Interviewer: The target is the manganese transport regulator from Anaerobranca, and the site is a largely helical patch of its surface.

The target sequence is: MEKNNFHTVRGYEVLLKNKNLLTSSMEDYLEMIYRIQKEKGLVRVKTLAEKLNVRDSSVTKMVQKLGSINLINYEKYGIVKLTEEGEQIGEYLLKRHIIVEEFLKVITNDEIKLMDVEMIEHNLDPKLLEHLNQLILFFENNPDVKERFSEFKRKNK

The starting design, a 90-residue minibinder, is: MKLSELKKLLEKAETKEEGLEIYKKGLEELKEEYKKSLTAKEAFDKVLEYMDAFYDFMEKQGEKYGDEAFEELKKEYNKLSKEFVKFLRQ

How do they meet?

Designer: Binder helices 3 and 4 lie against the target's N18, N20, L21 and M26 and the helical stretch from K61 to I69. All structures here, and the binding outcomes drawn from them, are computed rather than measured. Each mutant is compared with the parent sequence, meaning the best design so far.

Interviewer: Binder R89, in helix 4, rests on target L21 and hydrogen-bonds to N18 and the backbone of I69. What is the impact of R to H at position 89?

Designer: Predicted binding strength decreases. The mutant has no reliable placement on the target, so its contacts are unknown. A short, rigid ring may fit poorly where the flexible arginine lay.

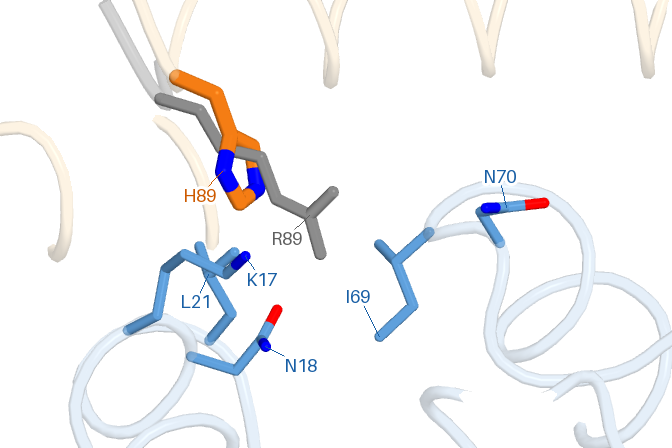
R to H at binder position 89, with the old side chain gray, the new one orange, and target residues including N18, L21 and I69 blue. Only one of the repeated predictions is pictured each time, with dashes for its possible hydrogen bonds; the text counts only contacts that most of the models share.

Interviewer: Binder S81, also in helix 4, only grazes target S68. Tell me plainly whether S to Y at position 81 helps or harms.

Designer: It harms predicted binding, and how the two proteins meet becomes uncertain. There may be too little room beside the target helix for so large a ring.

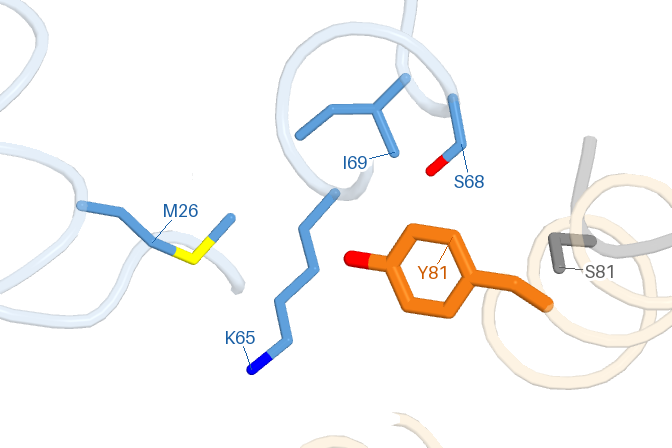
S to Y at binder position 81, near target M26, K65, S68 and I69.

Interviewer: In helix 3, binder A40 brushes target N20. Would A to N at position 40 be a gain or a loss?

Designer: A predicted loss, with no dependable model of the complex. The alanine's faint contact does not explain why.

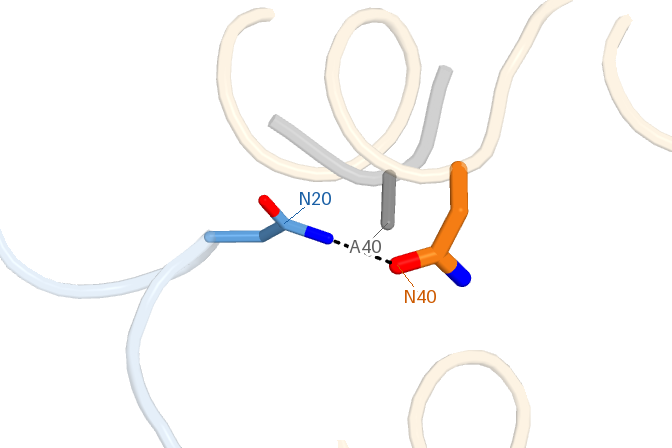
A to N at binder position 40, beside target N20.

Interviewer: Binder V85, in helix 4, sits against target S68 and I69. Say what V to P at position 85 does to the interaction.

Designer: It is expected to loosen it, and the mutant finds no convincing position. Proline lacks the backbone amide hydrogen that a helix uses, so it probably distorts helix 4 where it meets the target.

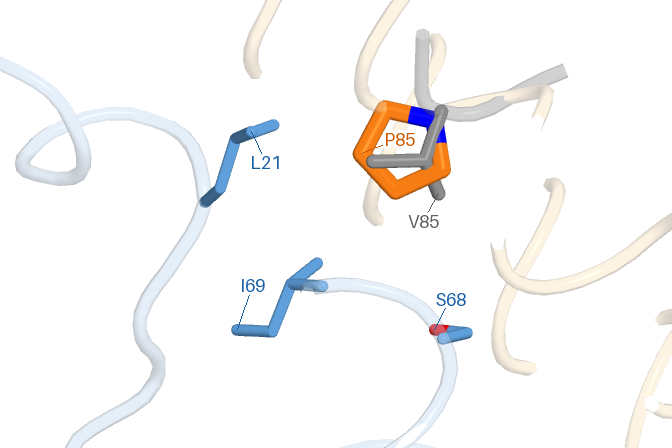
V to P at binder position 85, overlaid on the parent's placement, with target L21, S68 and I69.

Interviewer: Back to binder R89, with its links to target N18, L21 and I69. How does R to Y at position 89 affect binding strength?

Designer: Computed binding strength decreases, so the starting design remains the parent sequence. The new contacts cannot be trusted, but histidine and tyrosine together suggest that rings are awkward here.

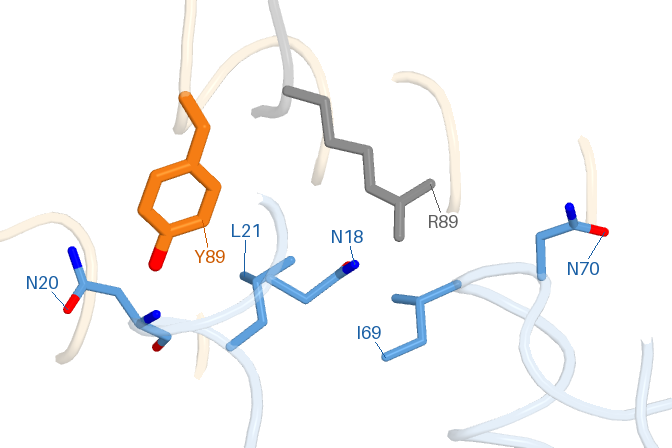
R to Y at binder position 89, near target N18, L21 and I69.

Interviewer: Take K to E at position 64 together with N to L at position 78. Binder K64, in helix 3, has no lasting target contact, and binder N78, in helix 4, just reaches target Q64. Does the pair help or harm?

Designer: It helps in the prediction, and both edits enter the parent sequence. Binder E64 stays off the target, while L78 lightly touches target Q64, G67 and S68. Binder R89 loses its hydrogen bond to the backbone of target I69. Leucine favors helices and may suit the shallow surface at that glycine, and glutamate may complement a lysine-rich site from a distance. Neither edit appears alone, so neither gets the credit.

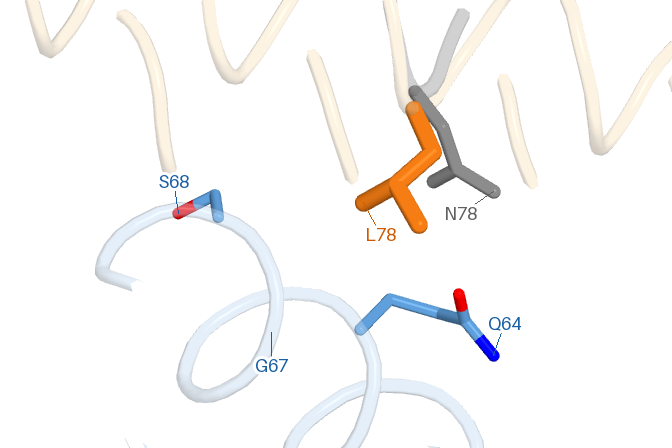
N to L at binder position 78, with target Q64, G67 and S68.

Interviewer: Binder M51, in helix 3, lies against target Q64, K65 and S68. Is M to Q at position 51 a gain or a loss?

Designer: A large predicted loss, leaving no credible docking arrangement. Those target residues are polar, but their carbon portions offer a surface that methionine can cover. An amide would probably give up water there without finding good partners.

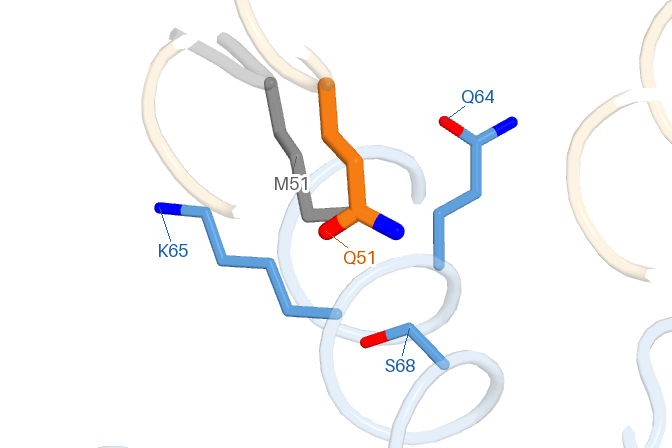
M to Q at binder position 51, with target Q64, K65 and S68.

Interviewer: Binder F44, on the same helix, nestles among target L21, M26 and I69. What does F to Q at position 44 do to the interaction?

Designer: It greatly loosens the modelled interaction, and the binder's placement becomes unclear. The target offers a hydrophobic cluster here, which polar glutamine is unlikely to cover well.

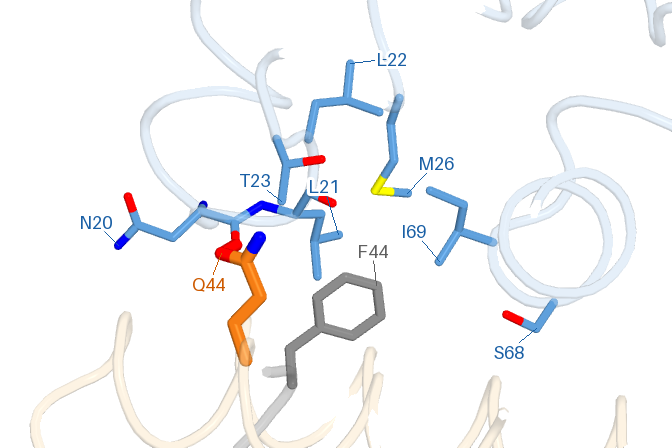
F to Q at binder position 44, with target residues including L21, M26 and I69.

Interviewer: Binder Y77, in helix 4, leans on target Q64. Identify the impact of Y to S at position 77.

Designer: Predicted binding strength increases greatly, and the edit joins the parent sequence. The serine only skims target Q64, but binder K74 now lies against that residue. Binder Y55 gives up its contact with target Q64 and its hydrogen bond to T60, resting on S57 and T60 instead. My inference is that the bulky ring at position 77 kept the helices from seating well.

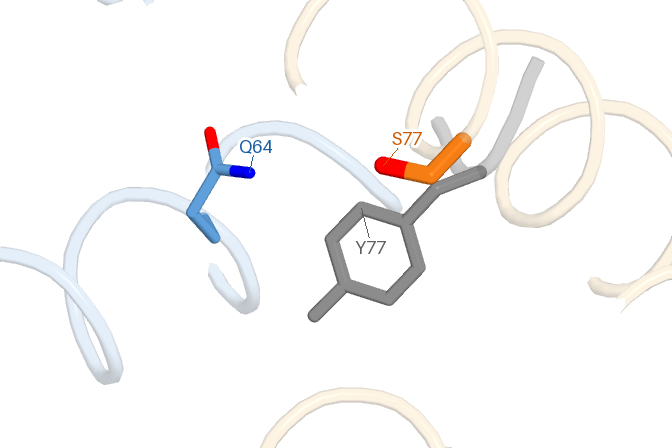
Y to S at binder position 77, beside target Q64.

Interviewer: Binder F44 still covers target L21, M26 and I69. Does F to H at position 44 help or harm?

Designer: It harms computed binding. Histidine keeps only target L21, and binder L48 loses touch with target M26. A ring alone seems insufficient, since this smaller, more polar one leaves much of the cluster uncovered.

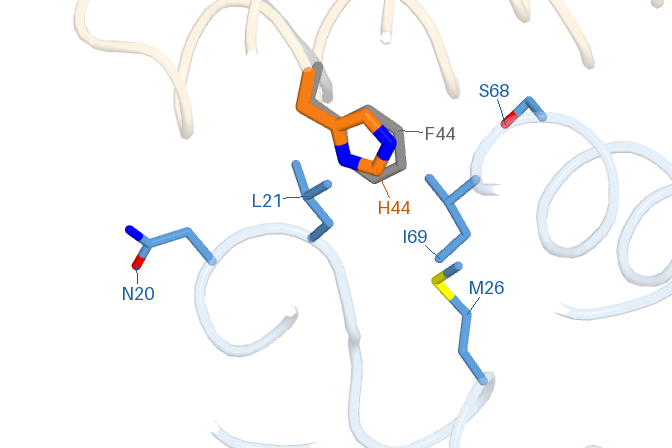
F to H at binder position 44, near target L21, M26 and I69.

Interviewer: Binder Y55, in helix 3, now contacts target S57, T60 and K61. Would Y to V at position 55 be a gain or a loss?

Designer: A predicted gain, and it is carried into the parent sequence. Valine fits against target T60, K61 and Q64. Binder E59 takes over the contact with target S57, while binder K74 leaves target Q64. A compact hydrophobic side chain may let helix 3 settle more snugly along the target helix.

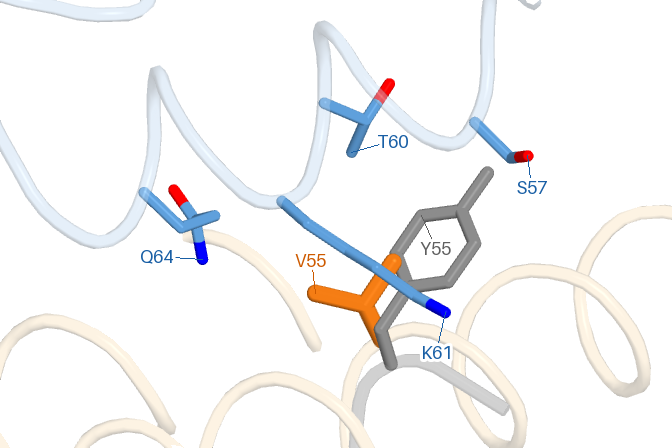
Y to V at binder position 55, with target S57, T60, K61 and Q64.

Interviewer: In this parent sequence, binder A40 makes no consistent target contact. Say what A to I at position 40 does.

Designer: Nothing notable; the predicted interaction holds, and the edit is not kept. Isoleucine does not engage the target either, so the position appears peripheral, and the earlier loss with asparagine stays unexplained.

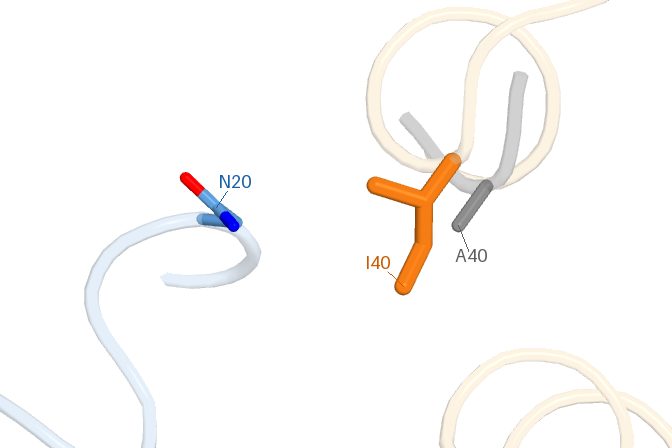
A to I at binder position 40, with target N20.

Interviewer: Consider F to W at position 44 with D to Y at position 52. Binder F44 sits on target L21, M26 and I69. Binder D52, also in helix 3, touches target K61 and forms a salt bridge with K65. What is the impact?

Designer: Expected binding strength decreases sharply, and no trustworthy complex emerges. Tryptophan may be too large for the cluster, and tyrosine removes the charge that paired with target K65. Either edit or both could be responsible.

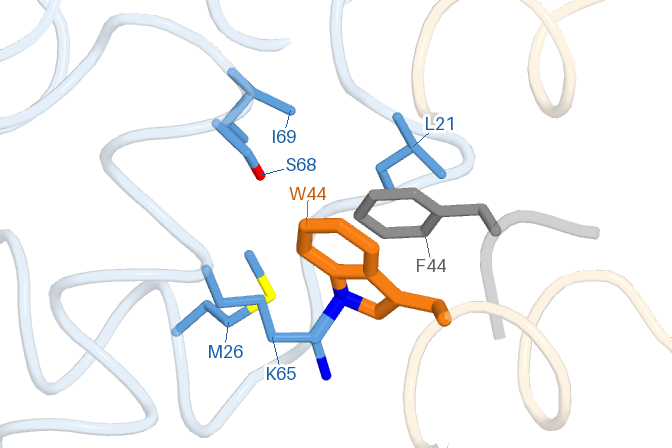
F to W at binder position 44, with target L21, M26, K65, S68 and I69.

Interviewer: Binder R89 now hydrogen-bonds to target N18 and rests on L21. Does R to L at position 89 help or harm?

Designer: Neither, really, according to the prediction, so arginine stays. Leucine gives up the hydrogen bond but meets target L15, L16 and L21. Binder K41 gains contact with target N20, and the backbone of binder L88 hydrogen-bonds to target K19. These additions may simply offset what is lost, or the position may matter little now.

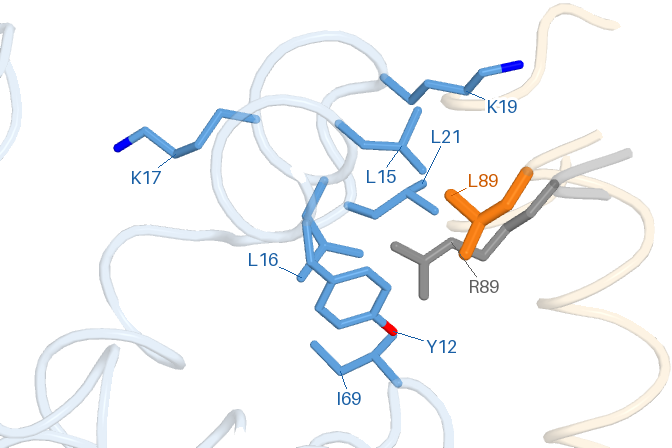
R to L at binder position 89, with target residues including L15, L16, K19 and L21.

Interviewer: From that same arginine, touching target N18 and L21, would R to S at position 89 be a gain or a loss?

Designer: Neither one, as modelled, and the parent sequence is unchanged. Serine has no stable contact with the target, which suggests that the arginine's contacts are dispensable in this parent. Histidine and tyrosine may have suffered from their shape, or the starting design may have depended more on this position.

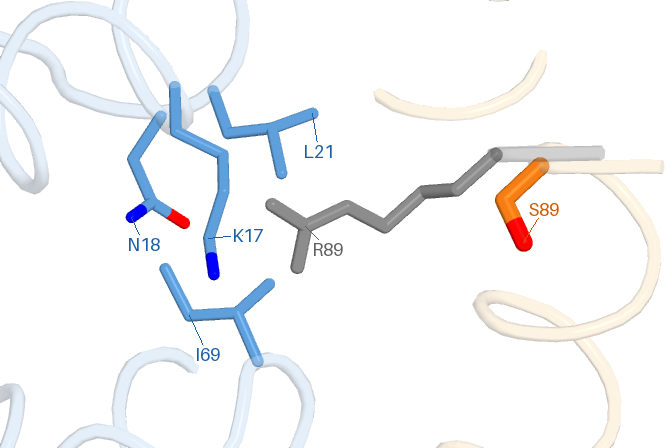
R to S at binder position 89, with target K17, N18, L21 and I69.

Interviewer: In helix 4, binder E71 lies against target K76, and binder L78 has settled onto target G67 and S68. What do E to F at position 71 and L to R at position 78 together do to the interaction?

Designer: They are predicted to loosen it greatly, and neither is kept. Binder F71 only brushes target Y77 and G78, while binder R78 retains target G67 but not S68. Binder M51 and V55 both lose target Q64. Binder K74 moves onto that glutamine and trades its hydrogen bond to the backbone of target E75 for one to target Y74. Removing an acid near a target lysine and putting a long, charged side chain on a shallow surface could each disturb the fit, but their effects cannot be separated.

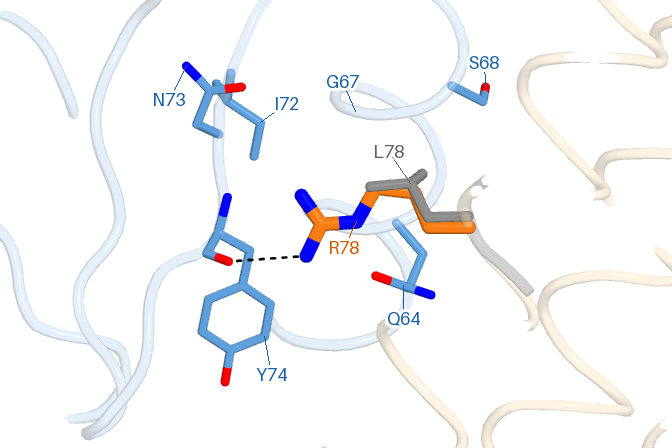
L to R at binder position 78, with target residues including Q64, G67, S68 and Y74.

Interviewer: Which design comes out best overall?

Designer: The one carrying Y to V at position 55, K to E at position 64, Y to S at position 77 and N to L at position 78. Its predicted binding is far better than the starting design's, and its interface is modelled with confidence.

Its sequence is: MKLSELKKLLEKAETKEEGLEIYKKGLEELKEEYKKSLTAKEAFDKVLEYMDAFVDFMEKQGEEYGDEAFEELKKESLKLSKEFVKFLRQ

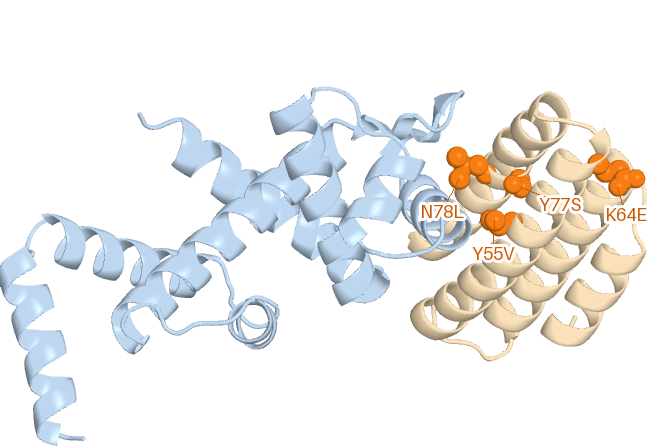
The whole final complex, with the target pale blue, the binder pale orange and the side chains that differ from the start as orange spheres.

Interviewer: What does this target want from a binder?

Designer: The predictions favor a hydrophobic stripe along binder helix 3, with F44 on target L21, M26 and I69, and M51 across target Q64, K65 and S68. Binder L48 lies between them, and a compact valine at position 55 extends the stripe. Alongside, the binder's acidic D52 and D56 pair with target K65 and K61 respectively, though no mutant isolates their value.

On helix 4, the predictions favor a small serine over tyrosine at position 77. The best design also places binder L78 on target G67 and S68, binder K82 on target S68, and binder E71 and K74 along the target strand from Y74 to K76. In that design, binder position 89 accepts arginine, leucine or serine, and position 40 accepts alanine or isoleucine.

The predictions argue against polar replacements at binder positions 44 and 51 and, at least in the starting design, against proline at 85, tyrosine at 81, asparagine at 40, and histidine or tyrosine at 89. They also disfavor tryptophan at 44 combined with tyrosine at 52, and phenylalanine at 71 combined with arginine at 78.